Q: Which surface of the target, a GntR-family transcriptional regulator from Alcaligenaceae, does this 84-residue minibinder cover?

Target: MRSIVGDLLLLRLGDASDGPMNQRLYRAIREAILDGTLPGDTRLPATRDLAAELSIARNTVVHVYAQLQAEGYTRSRQGNGTFVTASVPDAHLATGRSRRHQANGPSGPVLSD

Starting binder: HHLLYSSESEEEEEEERLRQDIRELEEFQRLYEEIRASFEAQIRRAEERGASEAEVRRLKRRLRGFQEFYENQSAEMKAEIAAQ

Predicted complex (target, then binder):
């Protein structure tokens, strides 16, 4: 069974001329988060499931998810998988604001780039 | 662990999936150690050159996010292996 998220990502992957798969997958997910197509608290497919849906190595998906989480686009919930954060990193919006204020919780750009 | 499963076509497929799962976990563990060491070195260099508290805090938060992902993902991979 293919997830709605998997279908969306296939549309955004482009082709091999756009670069290696790991870079294309990373950009597809990040941009879908930034433009709101994957809203906050959306659950991403499990790494094994997404790898099967995209016909790619699981560790490619794992590496991409690790990078997204390190940059603050996603968070893990123990035993429940990976979720889009409720906020987006400020540096990737290119808004010209050098630093947004630190809210008491991550409701806007957090300290991640 | 290898060859704990024997038998016909279904057992052969299960054994190959198990081997693949173990390889994936081991590759992930190696990758984790490399990235963790790289983050730790970046944090040390930032502290040594007197980087702002905000920059150091950002680096530490990125490392923590990566470590949390690793812990959850490796636990999932280990549980999948153990269920076989």
């Amino acid at each position: 069974m293919r997830s709605i998220v998997g279908d969306l990502l296939l549309l955004r992957l482009g082709d091999a001329s756009d670069g290696p798969m790991n870079q294309r997958l990373y950009r597809a997910i990040r941009e879908a988060i930034l433009d709101g197509t994957l809203p906050g608290d959306t659950r991403l497919p499990a790494t094994r499931d997404l790898a099967a849906e995209l016909s790619i190595a699981r560790n490619t998906v794992v590496h991409v998810y690790a990078q997204l989480q390190a940059e603050g686009y996603t968070r893990s919930r123990q035993g429940n998988g990976t979720f889009v954060t409720a906020s987006v990193p400020d540096a990737h919006l290119a808004t010209g604001r050098s630093r947004r204020h630190q809210a008491n919780g991550p409701s806007g750009p957090v300290l991640s780039d | 662990h290898h060859l704990l499963y024997s038998s016909e076509s279904e057992e052969e497929e299960e054994e190959e999936r198990l081997r693949q799962d173990i390889r994936e976990l081991e590759e992930f563990q190696r990758l984790y150690e490399e990235i963790r060491a790289s983050f730790e070195a970046q944090i040390r260099r930032a502290e040594e050159r007197g980087a702002s508290e905000a920059e150091v805090r950002r680096l530490k938060r990125r490392l923590r996010g990566f470590q949390e992902f690793y812990e959850n993902q490796s636990a999932e991979m280990k549980a999948e292996i153990a269920a076989q």

A: Two binder helices lie across the target helix that carries Val62, Tyr65, Ala66 and Ala70, a largely nonpolar patch. Around it are the target's positively charged Arg48 and Arg58 and polar Thr47, Asn59, Gln69 and Ser76. All structures and binding effects here are inferred by computation, not observed.

Q: Could p.Phe66His + p.Gln73His give the binder a tighter hold?

A: No, a far looser hold is predicted, with no reliable pose. In the baseline, the best design so far, both residues sit in the second helix: Phe66 covers target Ala66, while Gln73 hydrogen-bonds to target Thr47 and touches target Val62. Histidine is more polar than phenylalanine and less flexible than glutamine, so either substitution could be responsible.

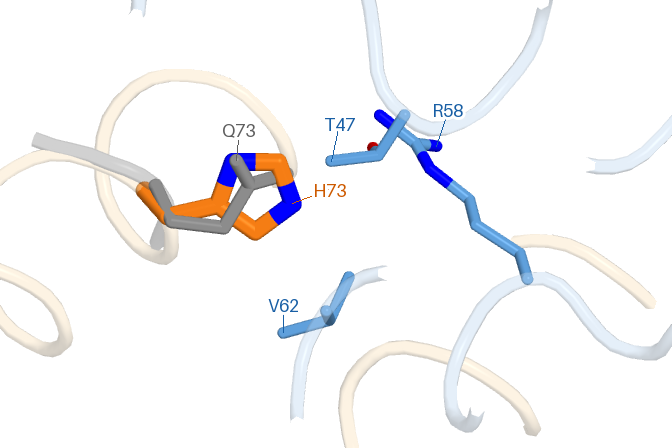
The p.Gln73His site with target Thr47, Arg58 and Val62; close-ups show old side chains in gray, new ones in orange and target residues in blue. Here and below, any dashes link polar atoms that lie close in one sampled model; some don't hold up in repeat predictions, and the text doesn't count them.

Q: Is p.Arg57Trp + p.Phe69Leu a stronger binder than the baseline, or a weaker one?

A: A much weaker one, by prediction, and its placement is uncertain. Binder Arg57 has no lasting contact, but Phe69, in the second helix, rests on target Val62, Tyr65, Ala66 and Gln69. Leucine may fill that space poorly, though the tryptophan could also matter.

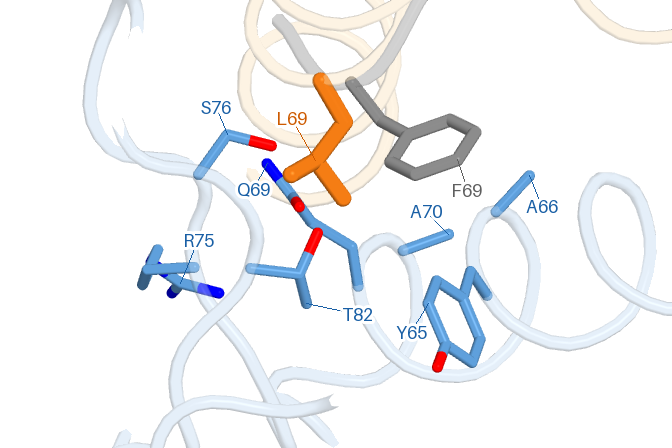
The p.Phe69Leu site, overlaid on the baseline pose, near target Tyr65, Ala66 and Gln69.

Q: Is p.Glu68Thr + p.Phe69Gln better, worse or the same for binding?

A: Far worse in the model, with no dependable pose. Binder Glu68 only grazes target Gln69 and Ser76. The likelier cost is swapping the central ring of binder Phe69 for a polar amide, although the two effects aren't separated.

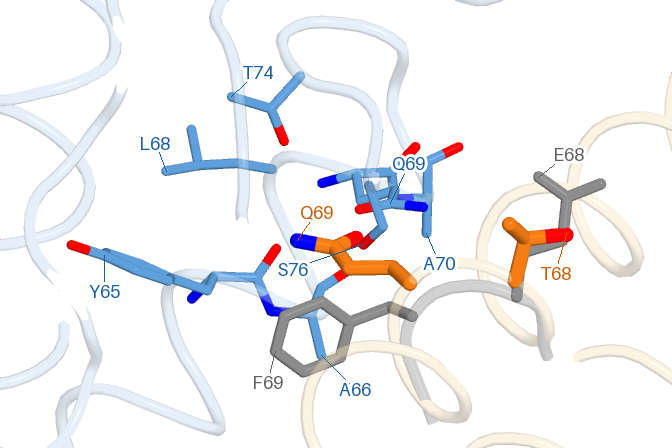
The p.Glu68Thr + p.Phe69Gln sites, overlaid on the baseline pose, near target Tyr65, Ala66, Gln69 and Ser76.

Q: Would p.Ala54Tyr + p.Gln73Tyr lose grip on the target?

A: Yes, its grip is expected to loosen sharply, and no convincing pose emerges. Binder Ala54 makes no regular contact. As with histidine, a ring at binder position 73 may be unable to reproduce glutamine's hydrogen bond to target Thr47.

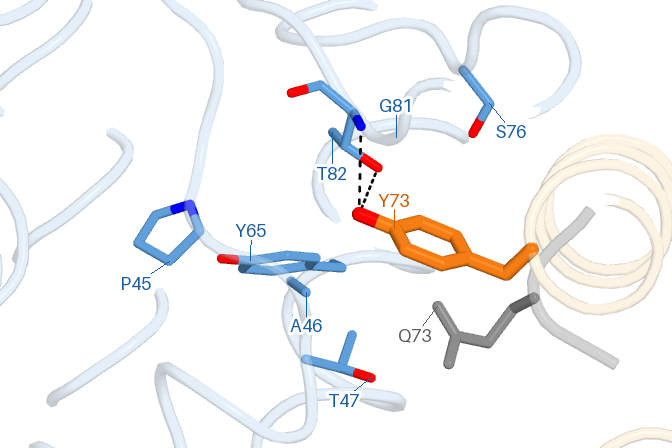
The p.Gln73Tyr site with target Thr47, Tyr65 and Ser76.

Q: Rank p.Glu80Arg against the baseline: which binds more strongly?

A: The baseline, by a large predicted margin; the variant has no reliable pose. Binder Glu80, late in the second helix, forms salt bridges with target Arg48 and Arg58. Reversing its charge probably turns attraction into repulsion.

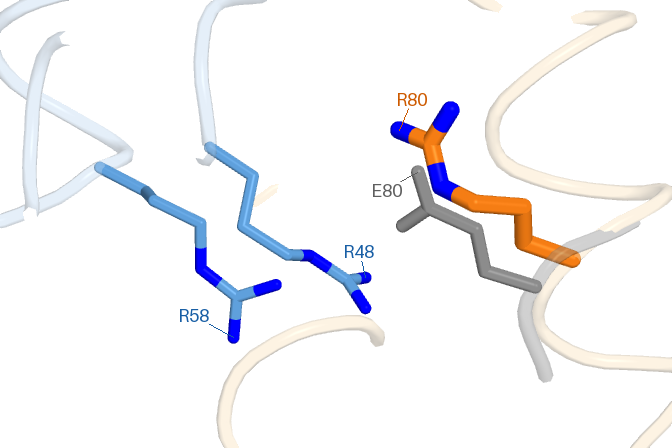
The p.Glu80Arg site with target Arg48 and Arg58.

Q: Could p.Phe28Gln + p.Phe69Leu tighten the hold?

A: No, the computed hold is looser. Both binder phenylalanines lean on target Val62, one from each helix. Without them the binder sits differently: its Gln28 touches target Ile4 and hydrogen-bonds to that residue's backbone, and its Leu69 meets target Asp7 and Leu11. Losing both rings may leave too little to secure the original site.

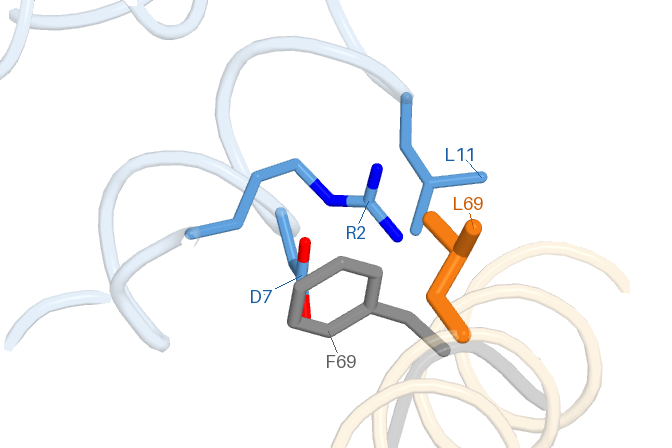
The p.Phe69Leu site, with the baseline overlaid on the variant's pose, near target Arg2, Asp7 and Leu11.

Q: Which describes p.Arg62Phe + p.Asn72Arg, a stronger binder or a weaker one?

A: A far weaker one is predicted, with its position unresolved. In the binder's second helix, Arg62 lies against target Ala70, and Asn72 against target Ser76 and Gln78. A rigid ring or a long, charged chain may fit these edges badly, but neither can be singled out.

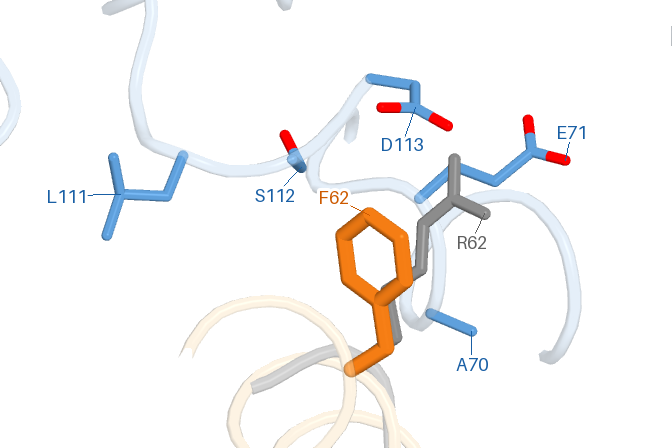
The p.Arg62Phe site, overlaid on the baseline pose, near target Ala70 and Glu71.

Q: Does p.Ala54Arg + p.Phe66Val + p.Met77Phe bind better, worse or the same?

A: Worse, as modelled, and the pose shifts. Binder position 54 stays clear of the target, and Phe77 lies on target Arg58 as methionine did. Binder Val66 touches target Ala70, whereas phenylalanine covered Ala66. That smaller side chain is a plausible cause, though not an isolated one.

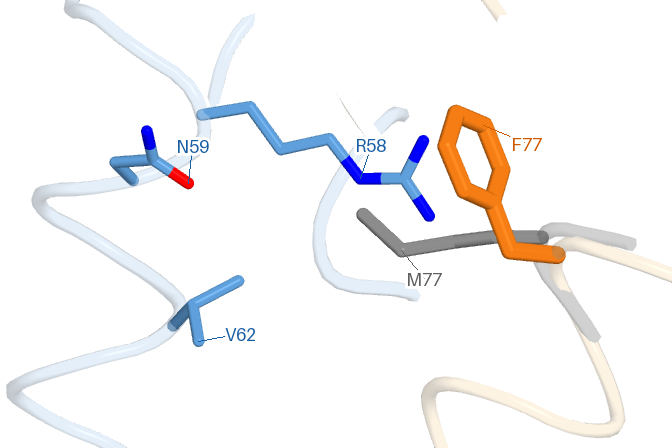
The p.Met77Phe site with target Arg58, Asn59 and Val62.

Q: Would the grip loosen with p.Arg61Phe + p.Glu80Trp?

A: Yes, greatly, according to the prediction, which finds no trustworthy pose. Binder Arg61 has no persistent partner, while tryptophan at 80 cannot form salt bridges with target Arg48 and Arg58. Together with the arginine trial, this suggests the negative charge matters.

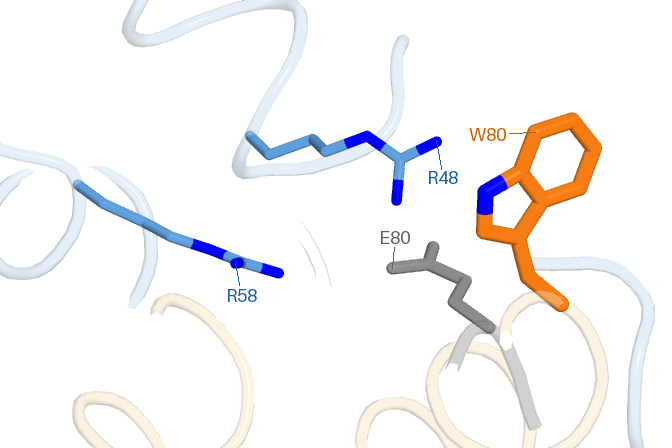
The p.Glu80Trp site with target Arg48 and Arg58.

Q: Which ranks as the stronger binder, p.Glu24Asp or the baseline?

A: The variant is predicted to be stronger and becomes the baseline. Binder Glu24, in the first helix, packs against target Arg58 and forms a salt bridge with it. The shorter aspartate gives up both, keeping the backbone hydrogen bond with target Asn59. These contacts don't explain the gain.

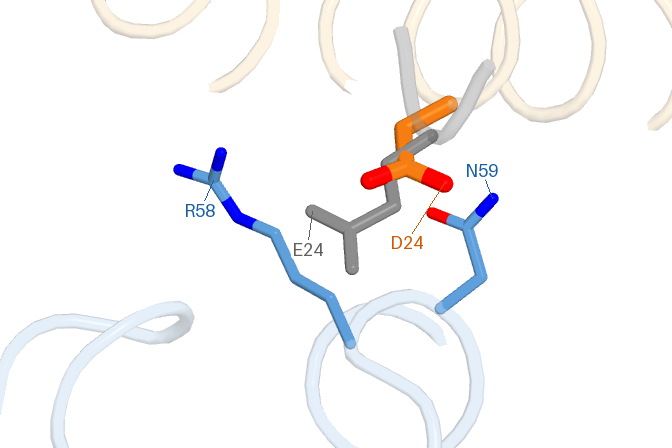
The p.Glu24Asp site with target Arg58 and Asn59.

Q: Could p.Gln42Met + p.Phe69Trp give a tighter hold?

A: No, the predicted hold is far looser. Binder position 42 has no regular contact either way. Binder Trp69 hydrogen-bonds to target Thr82 but leaves Val62, and the pose shifts. Among other changes, binder Arg62 gains a hydrogen bond to target Glu71's backbone, while binder Asp21 loses its salt bridge to target Arg48. Which substitution does the damage is unclear.

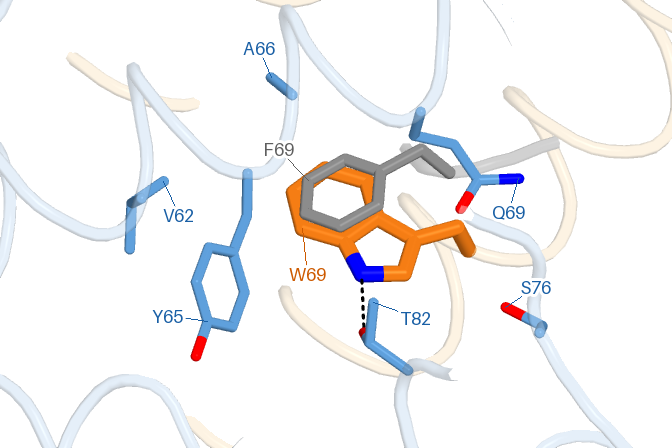
The p.Phe69Trp site with target Val62, Tyr65, Ala66, Gln69 and Thr82.

Q: Is p.Arg45Asp a stronger binder or a weaker one?

A: Neither; computed binding is about equal, so the baseline stays. Position 45, in the binder's first helix, has no stable contact with either charge. Elsewhere, binder Asn72 trades packing on target Ser76 for a hydrogen bond to it.

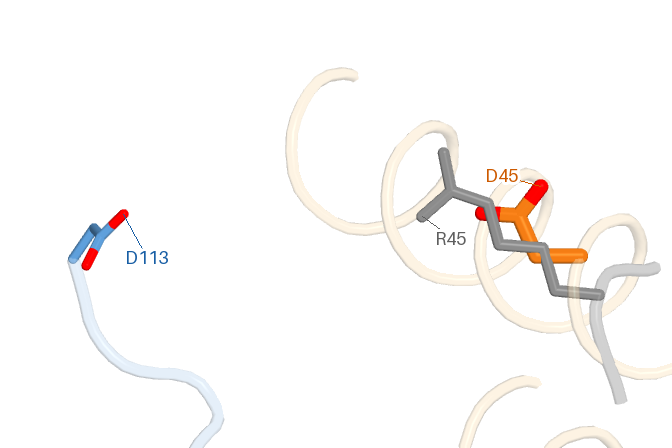
The p.Arg45Asp site with target Asp113.

Q: Is p.Glu34Asp + p.Ile35Tyr + p.Phe69Trp better, worse or the same?

A: Better, by prediction, and all three carry forward. Binder position 34 remains out of contact. In the first helix, Ile35 only brushed target Pro109, whereas Tyr35 covers target Ala66 and Ala70, whose small side chains leave room for a ring. Binder Trp69 lies on target Tyr65, Ala66, Gln69 and Ser76 and hydrogen-bonds to Thr82.

The pose shift and lost contacts resemble those in the earlier tryptophan trial, so they cannot alone explain that setback. Tyr35 may make the shifted pose worthwhile, but it isn't tested by itself.

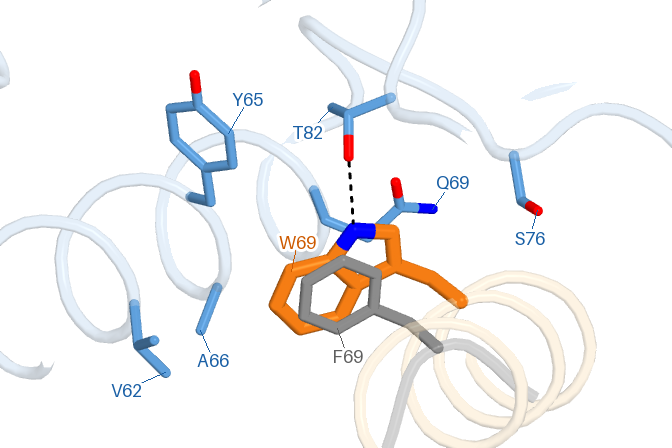
The p.Phe69Trp site with target Tyr65, Ala66, Gln69, Ser76 and Thr82.

Q: Would p.Arg58Tyr lose grip?

A: No, the expected grip stays about the same, and the substitution isn't kept. The binder's own Arg58, in its second helix, has no steady partner, and tyrosine merely skims target Ala91. Binder Phe39 picks up target Pro106, with no evident benefit.

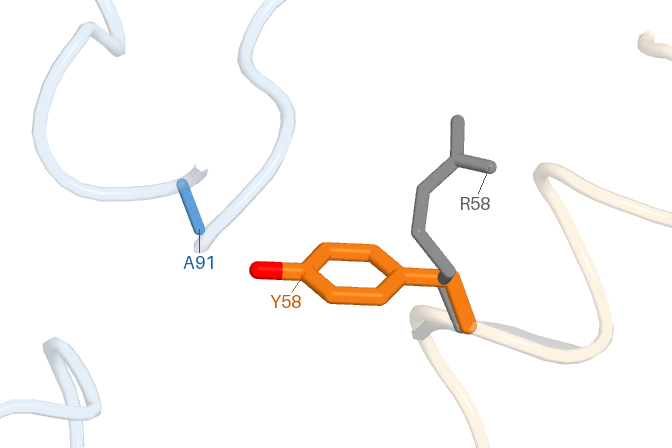
The p.Arg58Tyr site, with the baseline overlaid on the variant's pose, near target Ala91.

Q: Rank p.Phe66Met against the baseline: which holds more strongly?

A: The baseline, in the prediction. At binder position 66, both side chains touch target Ala66, Gln69 and Ala70, so the partners don't explain the difference. A flat, rigid ring may cover this shallow surface better than a flexible chain.

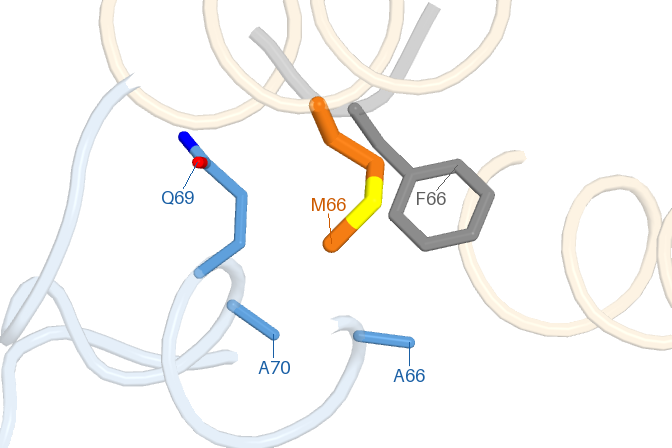
The p.Phe66Met site with target Ala66, Gln69 and Ala70.

Q: Could p.Phe28Leu + p.Ser38Gly tighten the hold?

A: Yes, a tighter hold is predicted, making this the baseline. Both sit in the binder's first helix, where position 38 remains without a partner. Leu28 only grazes target Val62, on which phenylalanine rested, but binder Leu31 now reaches target Val62 and Ala66. Binder Asn72 gains a hydrogen bond to target Arg77's backbone, while those from binder Glu27 to target Asn59 and binder Trp69 to target Thr82 disappear. Less bulk may let the helix settle, though neither substitution earns the credit alone.

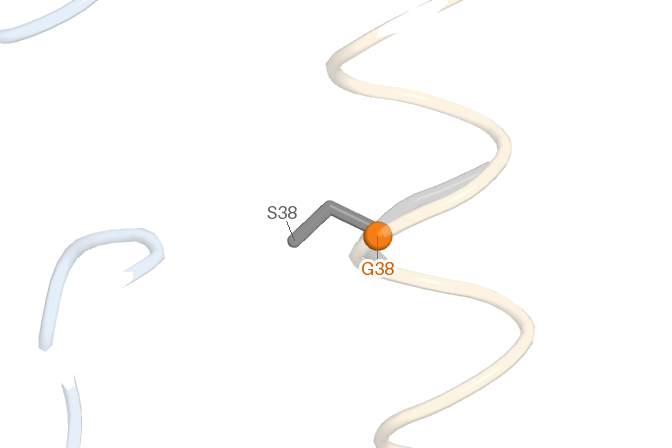
The p.Ser38Gly site, with the baseline overlaid on the variant's pose and no target residue close enough to draw.

Q: Is p.Leu28Gln + p.Glu55Arg + p.Glu76Arg stronger or weaker?

A: Much weaker, as computed, with a shifted pose. Binder Gln28 puts a polar group against nonpolar target Val62. Binder Arg55, at a previously unengaged position, brushes target Asp113. Binder Glu76 skimmed target Ala46 and Arg58, whereas arginine grazes target Gly81. Polarity at 28 or positive charge near the target's arginines could each hurt.

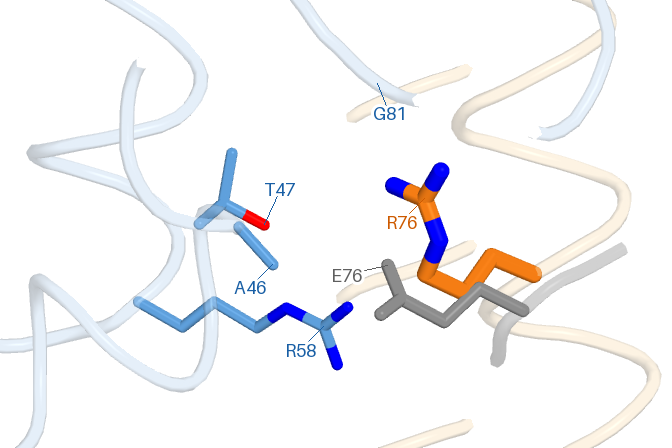
The p.Glu76Arg site with target Ala46, Thr47, Arg58 and Gly81.

Q: Is p.Leu31Phe better, worse or the same for binding?

A: Far worse in the model. Binder Leu31 fits against target Val62, His63 and Ala66; phenylalanine loses Val62, and the pose shifts. Binder Trp69 and Gln73 pick up that valine, but binder Tyr35 leaves target Ala66 and binder Phe39 leaves target Ala70. The ring probably displaces the first helix.

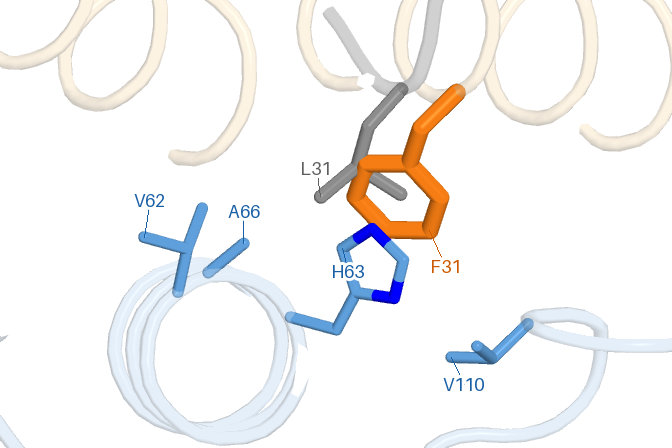
The p.Leu31Phe site with target Val62, His63 and Ala66.

Q: Would p.Gly65His loosen the grip?

A: No, the predicted grip is about the same, and glycine stays. This position in the binder's second helix keeps its backbone hydrogen bond to target Gln69, which needs no particular side chain. Histidine adds contact with target Arg75 without a clear advantage.

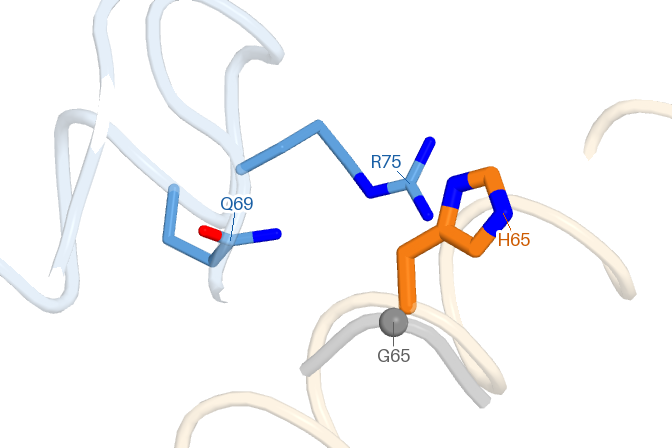
The p.Gly65His site with target Gln69 and Arg75.

Q: Which design is best overall?

A: The one carrying p.Glu24Asp + p.Phe28Leu + p.Glu34Asp + p.Ile35Tyr + p.Ser38Gly + p.Phe69Trp. It is predicted to bind far better than the start, with a confidently modelled interface.

Final binder: HHLLYSSESEEEEEEERLRQDIRDLEELQRLYEDYRAGFEAQIRRAEERGASEAEVRRLKRRLRGFQEWYENQSAEMKAEIAAQ

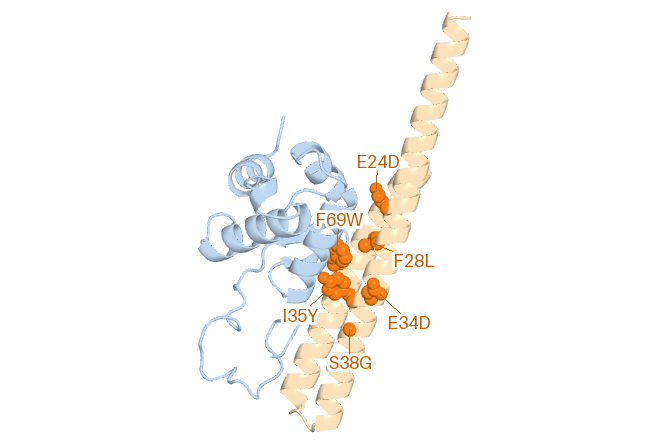
The whole final complex, with the target pale blue, the binder pale orange and side chains that differ from the start as orange spheres.

Q: What does this target want from a binder?

A: The predictions favor aromatic cover over target Tyr65, Ala66, Gln69 and Ala70, supplied by binder Tyr35, Phe39, Phe66 and Trp69. Tryptophan is favored only in combination, here with Tyr35 and Asp34. Beside target Val62, they favor leucine at binder position 31 and, together with Gly38, leucine at 28.

Around that core, they favor a negative Glu80 facing target Arg48 and Arg58, Gln73 hydrogen-bonding to target Thr47, and the short Asp24 by target Asn59. Binder Arg62 and Asn72 hydrogen-bond to the target's backbone, and Met77 rests on target Arg58.

The predictions argue against arginine at binder position 80, phenylalanine at 31 and methionine at 66. Less certainly, since other substitutions accompany them, they disfavor rings at 73 or 80, glutamine at 28, and leucine or glutamine at 69. The substitutions tried at binder positions 45, 58 and 65 make little predicted difference.